The target was a DUF3846 domain-containing protein from Ruminococcus sp.: MNSEQFALLRIPSYGRMQMIPLTEKDVSERMLAGLLETDVTERMRVPAVPDSFPPDAVLCYFIDARGGERELPVNFIGTCFYHTGCPIYGDLILAICAQDSDLAAISGFTAEQYQTLADWLTEQFGSYLDRPENLS

The starting design was a 65-residue minibinder: SEREREFLYKVLVRGAKQLKGYGYTKEEQIELLKQFVKLFVKFRGYDEKAAEEVLQEVIEEVRAQ

Predicted starting complex, target first:
């Protein structure tokens, strides 16, 4: 009947956010590395979450740890989340972490969680997410 | 602070160059940079006056190209 669908949310450095459907809830770092086309990922906690998001959720983004070295494009939305003196480079992928730890288990969003997050991001960053003008 | 001003400056300059590479006109680049600064101040709590000063400096550089 109904099957529980899980997804990751990708915010590219250029263009609209993308849903990455998952066949199962659990996400490996190797899967994320493949999606980001890198050998090494870095995870960072997102300090601001939507008000309707569960208060105990640990929302994380994952990026290419070598993005700056590789001179990937600046991710404007991701850079708004970052608290240190460095920009976020390249695409980022949002996921749920079991806790605020580099070793924490990683899971995708349920359909409801994904939609809530996507709506919240659109409300906050819509002018940036909706304006990938026709460039080619 | 000076570090935050320098950070924002670097991001805006790099961002304008990126947008130019994507094919945006100068006016489109400037509009997107203005939108970014509003969001940056909102999410980071950075000083709005300082952010506007940096933004205007970068806007002048974009127009001078």
């Amino acid at each position: 009947m109904n099957s529980e669908q899980f997804a990751l949310l990708r915010i590219p450095s250029y263009g609209r956010m993308q849903m990455i459907p998952l066949t199962e809830k659990d996400v490996s770092e190797r899967m994320l590395a493949g999606l980001l086309e890198t050998d090494v990922t870095e995870r960072m906690r997102v300090p601001a979450v939507p008000d309707s998001f569960p208060p105990d959720a640990v929302l994380c983004y994952f990026i290419d740890a070598r993005g700056g070295e590789r001179e990937l494009p600046v991710n404007f939305i991701g850079t708004c989340f970052y608290h240190t003196g460095c920009p976020i480079y390249g695409d980022l992928i949002l996921a749920i972490c079991a806790q605020d730890s580099d070793l924490a288990a990683i899971s995708g969003f349920t359909a409801e969680q994904y939609q809530t997050l996507a709506d919240w991001l659109t409300e906050q960053f819509g002018s940036y997410l909706d304006r990938p003008e026709n460039l080619s | 602070s000076e570090r935050e001003r320098e950070f924002l400056y670097k991001v805006l300059v790099r961002g304008a160059k990126q947008l130019k590479g994507y094919g945006y006109t100068k006016e489109e680049q400037i509009e997107l940079l203005k939108q970014f600064v509003k969001l940056f101040v909102k999410f980071r709590g950075y000083d709005e006056k300082a952010a506007e000063e940096v933004l205007q400096e970068v806007i002048e550089e974009v127009r001078a190209q």

Binder helix 1 lay against target P73, V74 and the G85–P87 loop, while helix 2 faced target F76, C80 and Q124–Y128. Every structure and binding outcome here was computed, and none came from experiment. Each mutant was built on the running best and compared with it, and substitutions were carried forward only where stated.

## Mutant 1

Upon K10Y/Q29I/K34R, the complex was predicted to form more readily, and this became the running best. Binder K10 had made no steady contact, whereas Y10 packed on target P87, a pairing that suits aromatic rings. Binder V11 and L19 also gained packing on target T79 and F76, respectively. Positions 29 and 34 stayed out of contact, although their contribution could not be excluded.

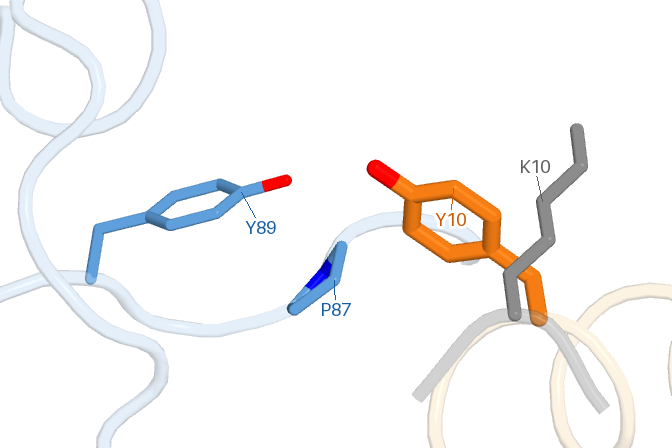
K10Y beside target P87 and Y89, with the old side chain gray, the new one orange and target residues blue. These views use one predicted model apiece and draw its polar contacts as dashes; the description keeps to bonds found in a majority of the models.

## Mutant 2

With Q18V/G23N engineered into the binder, the target was predicted to find it a far looser partner. Q18 in helix 1 had packed on target P73 and V74 and hydrogen-bonded to the V74 backbone. The shorter, nonpolar valine kept only the P73 contact, plausibly loosening this edge of the interface. Loop position 23 made no steady contact with either residue.

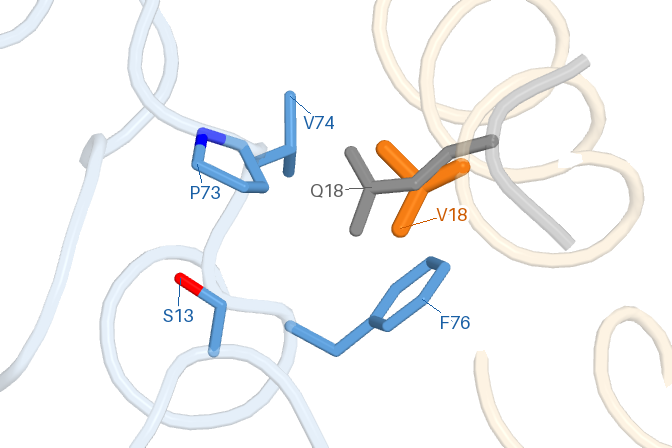
Q18V with target S13, P73, V74 and F76.

## Mutant 3

Y24E/Q35E seemed to help predicted binding and was carried forward. In the binder's loop, Y24 had packed on target Y14 and L135. E24 instead hydrogen-bonded to target Y14 and formed a salt bridge with target R131, suggesting that an acid suited this positively charged spot. Position 35 only grazed target S127 and Y128, before and after.

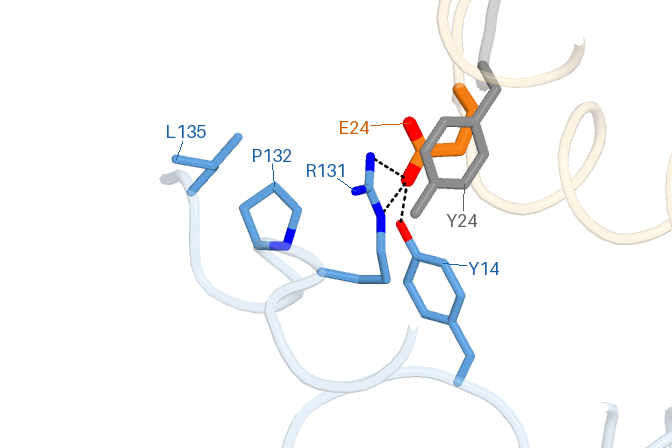
Y24E with target Y14, R131, P132 and L135.

## Mutant 4

L32D/F43V left the binder's modelled hold on the target far looser. L32 in helix 2 had packed on target S127, Y128 and R131, but aspartate offered only a salt bridge to R131. F43 had lain against target C80, F81 and F125, of which valine reached just C80. The new charge pair apparently could not repay the lost nonpolar packing.

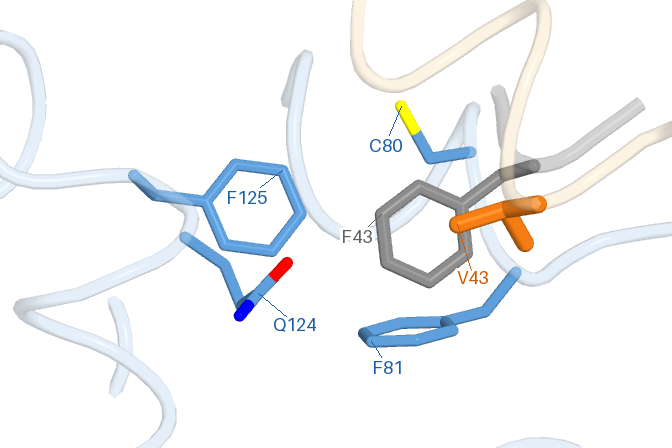
F43V with target C80, F81, Q124 and F125.

## Mutant 5

Upon V11H/Y22W/F36I, the complex was predicted to form far less readily. Binder V11 had packed on target T79 and P87, binder Y22 on target Y14, and binder F36 on target F76, C80 and Y128. The mutant could not be placed reliably on the target, so the effect of each altered shape remained unknown.

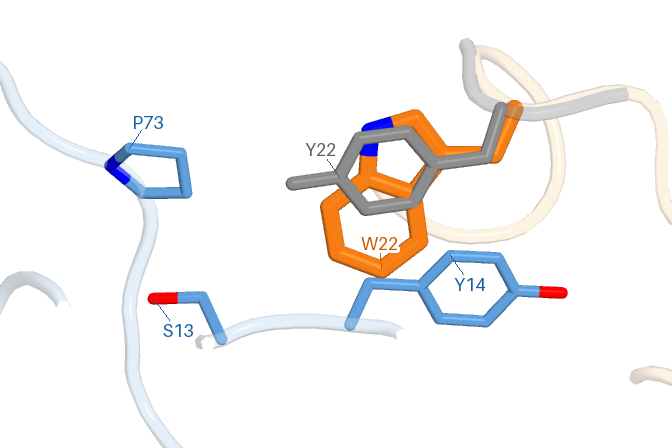
Y22W with target S13, Y14 and P73.

## Mutant 6

A binder carrying G15V/E28M/L33R was expected to be a much looser partner. G15 had scarcely met target F76, and valine now packed on it, but binder Y10 and R14 lost contacts, perhaps because the added bulk shifted helix 1. M28 replaced the salt bridge from E28 to target R131 with packing alone. Position 33 continued to brush target Y128.

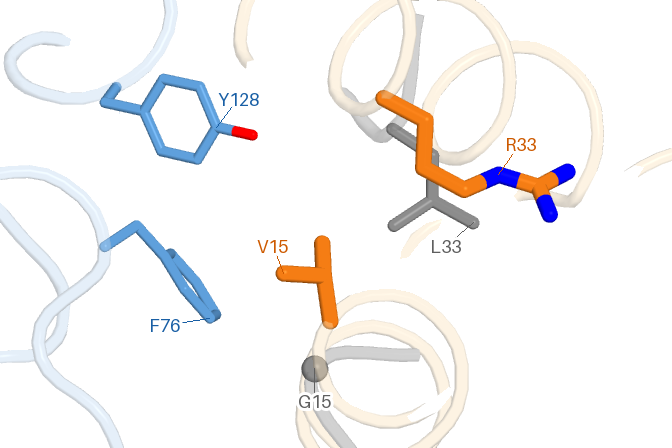
G15V and L33R with target F76 and Y128.

## Mutant 7

G15P/L32F appeared to hurt predicted binding severely. No dependable bound arrangement emerged, so the new contacts were unknown. Proline may have distorted helix 1 where G15 had faced target F76, while phenylalanine added bulk where L32 had fitted against target S127, Y128 and R131.

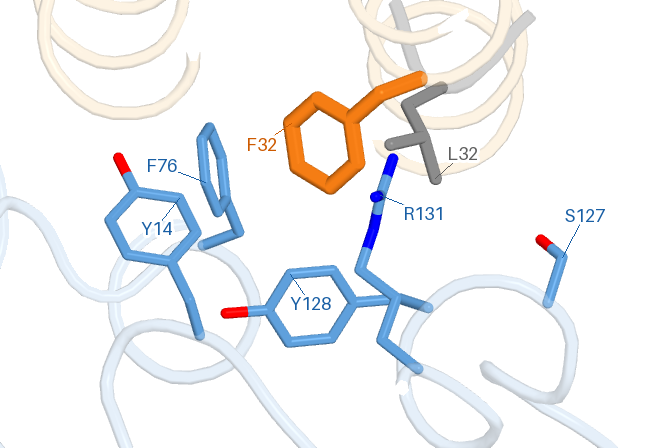
L32F with target Y14, F76, S127, Y128 and R131.

## Mutant 8

R14K/L39N left the computed hold about as it was, and the running best stood. Binder R14 had hydrogen-bonded to the target L72 backbone and packed on target V74 and Y89; lysine kept only V74. N39 retained the leucine's packing on target F125 and added a hydrogen bond to the target Q124 backbone. Binder E35 also gained backbone partners in target S127 and Y128, so gains may have offset losses.

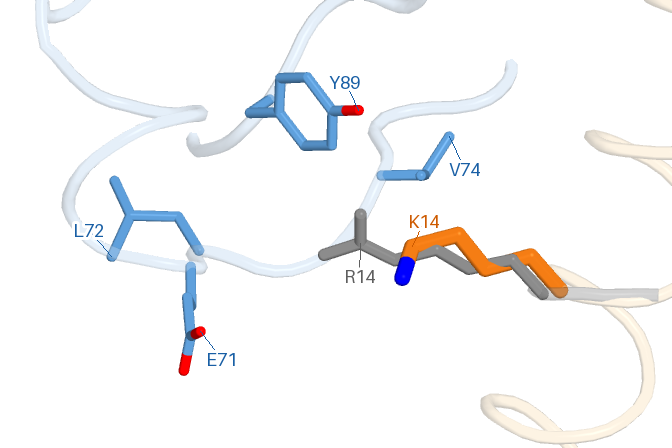
R14K with target E71, L72, V74 and Y89.

## Mutant 9

Upon L32I/L39E/R44K, the modelled complex formed far less readily. I32 lost the leucine's packing on target S127 and its backbone hydrogen bond to target Y128. E39 packed on target Q124 as well as F125, placing a charge beside an aromatic ring. K44 preserved the arginine's hydrogen bonds to the backbone of target T79, Y82 and T84, but not its packing on H83. Any of these changes could have contributed.

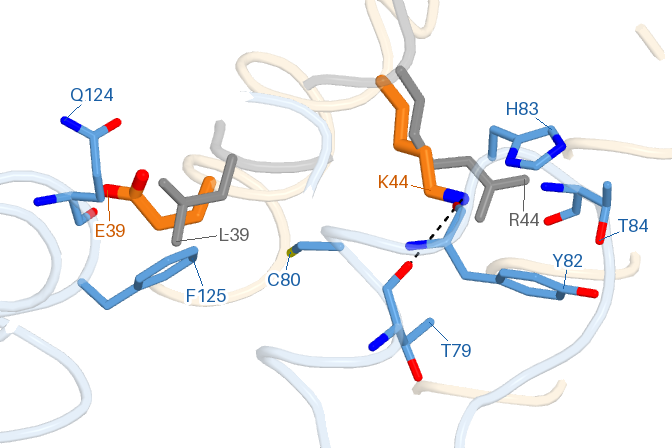
R44K and L39E with target T79, C80, Y82, H83, T84, Q124 and F125.

## Mutant 10

With L32F/F36L/L39M introduced, the target was predicted to find the binder a looser partner. F32 reached target F76 and still packed on Y128, but gave up S127 and R131. L36 retained only target F76, losing the phenylalanine's contacts with C80 and Y128. M39 extended to target C80 and Q124, yet this redistribution of bulk along helix 2 seemingly fitted less well.

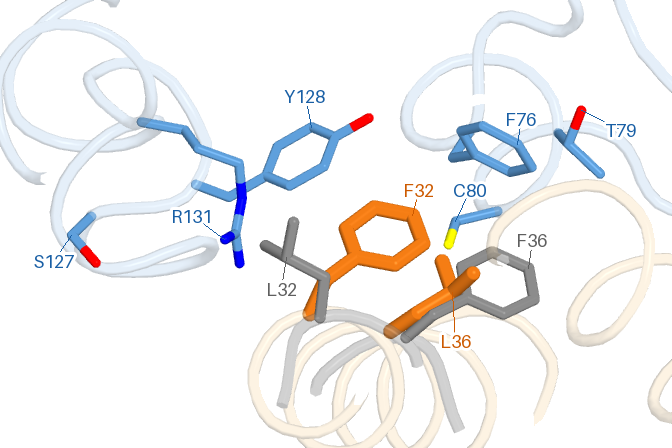
L32F and F36L with target F76, T79, C80, S127, Y128 and R131.

## Mutant 11

F7Q/L19V/F36A seemed very harmful to predicted binding. Binder F7 had covered target T79 and G85–P87, binder L19 had met target Y14 and F76, and binder F36 had spanned target F76, C80 and Y128. The mutant's position on the target was too uncertain to interpret, although all three substitutions removed hydrophobic surface that had been in contact.

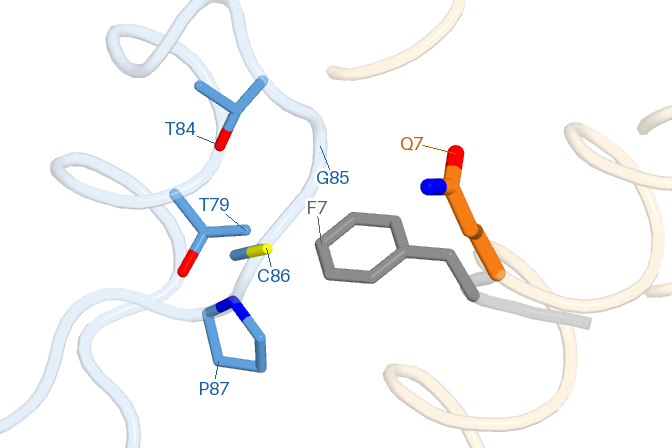
F7Q with target T79, T84, G85, C86 and P87.

## Mutant 12

R14K/L39G/F40Y left the predicted hold tighter, giving a new running best. K14 again kept only target V74. Glycine gave up most of the packing of L39 on target F125, while Y40, like F40, merely grazed target C80. Binder E35 gained packing on target F125 and a hydrogen bond to the G126 backbone. Removing the leucine may have let helix 2 settle closer, but the substituted residues' own contacts did not explain the improvement.

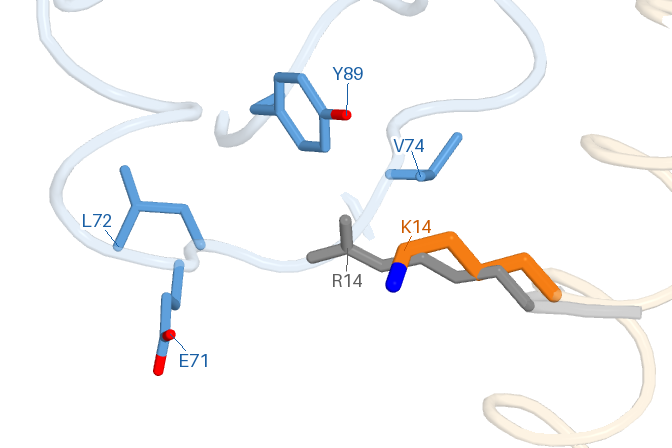
R14K with target E71, L72, V74 and Y89.

## Mutant 13

Upon F7A/Q18M/F36I, the complex was expected to form less readily. A7 barely reached target G85, leaving the rest of the phenylalanine's patch. M18 added packing on target F76 but lost the glutamine's hydrogen bond to the target V74 backbone. I36 kept target F76 and Y128 and added F125. The added packing apparently did not offset these losses or those of binder R44, which released the backbone of target T79 and T84.

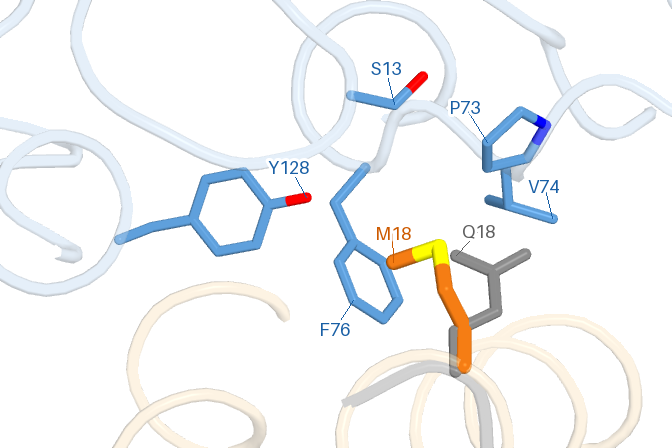
Q18M with target S13, P73, V74, F76 and Y128.

## Mutant 14

Once F7E/K14L/E28K was built in, the binder was modelled as a looser partner. E7 retained only target G85, bringing a charge to a largely nonpolar patch. L14 packed on target V74 as lysine had. K28 lost the glutamate's salt bridge to target R131 and set a like charge against it, a plausible additional cost.

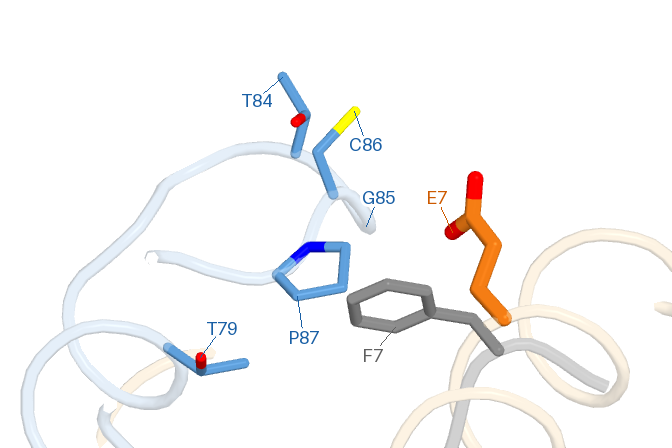
F7E with target T79, T84, G85, C86 and P87.

## Mutant 15

L19D/Y22F appeared to weaken predicted binding greatly. Both helix 1 residues had packed on target Y14. D19 made no steady contact, and F22 lay instead on target F76 and Y128. Binder E24 also lost its bonds to target Y14 and R131, suggesting that this end of the binder had shifted.

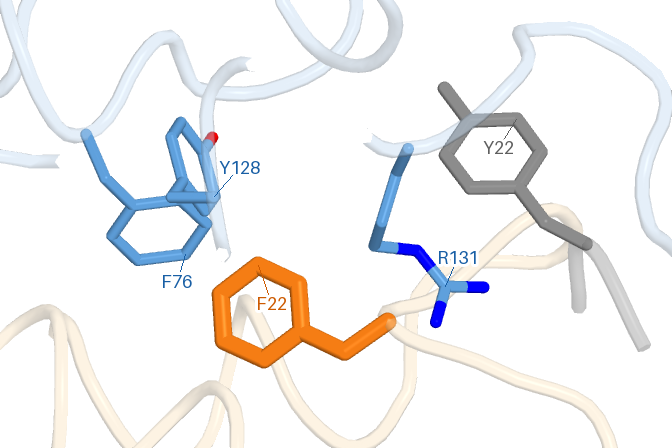
Y22F with target F76, Y128 and R131, the old binder overlaid on the new pose.

## Mutant 16

F7E/L32R/F43M left the computed hold far looser. E7 hydrogen-bonded to the target G85 backbone but lost the ring's wider packing. R32, replacing leucine, brought a positive charge close to target R131, and nearby binder E35 lost hydrogen bonds to target G126 and S127. M43 kept most of the phenylalanine's contacts, except target P47. Charge repulsion and reduced packing may both have mattered.

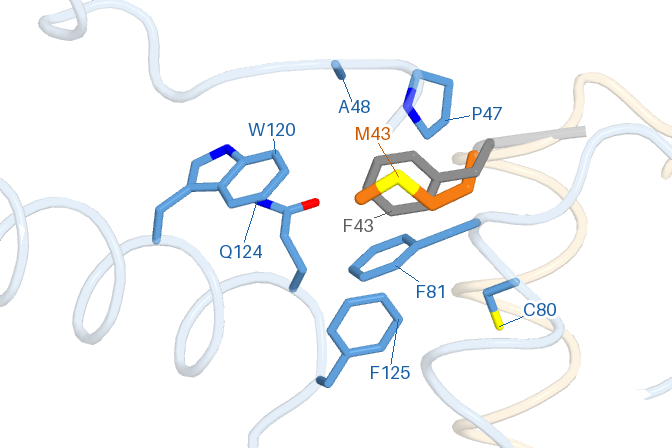
F43M with target P47, A48, C80, F81, W120, Q124 and F125.

## Mutant 17

Upon F7I/L12M/K38R, the complex was predicted to form more readily, and these substitutions were kept. I7 packed only on target C86, a smaller footprint than that of F7, while binder V11 and L19 regained target P87 and F76, respectively. Positions 12 and 38 made no steady contact before or after. A compact hydrophobic residue may have seated helix 1 better, though the contacts did not clearly account for the gain.

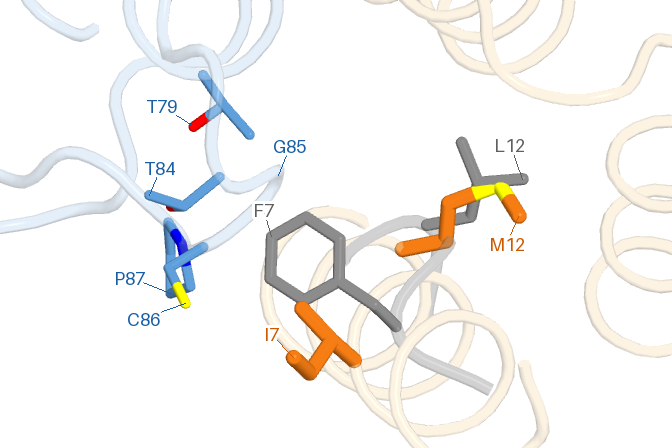
F7I and L12M with target T79, T84, G85, C86 and P87.

## What the predictions favored

Mutant 17 was the best design overall, with a confidently modelled interface and far better predicted binding than the start. It carried F7I/K10Y/L12M/R14K/Y24E/Q29I/K34R/Q35E/K38R/L39G/F40Y, giving this sequence: SEREREILYYVMVKGAKQLKGYGETKEEIIELLREFVRGYVKFRGYDEKAAEEVLQEVIEEVRAQ

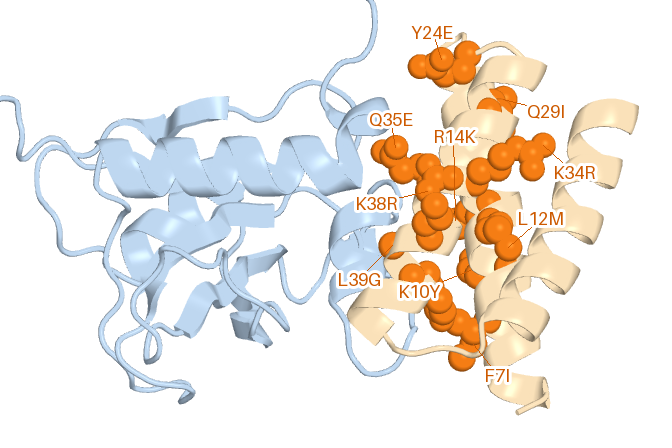
The final complex, with the target pale blue, the binder pale orange and side chains differing from the start as orange spheres.

Because substitutions always came in groups, preferences at single positions remained inferences. The predictions favored a hydrophobic centre on helix 2: L32 against target Y128, F36 against target F76 and C80, and F43 among target P47, F81, W120 and F125. On helix 1 they favored a sizeable nonpolar residue at 7 beside target C86, V11 on target P87, L19 and Y22 on target Y14, and glycine at 15.

Around this centre, the favored binder placed polar groups at specific partners: Q18 at the target V74 backbone, acidic residues at 24 and 28 near target R131, E35 at target G126 and S127, and Y40 and R44 at the target H83–G85 backbone. Position 14 accepted lysine, and position 39 needed no large side chain. The predictions disfavored replacing binder L32, F36 or F43, putting charge at 7 or 19, removing the hydrogen-bonding group at 18, and bringing positive charge near target R131.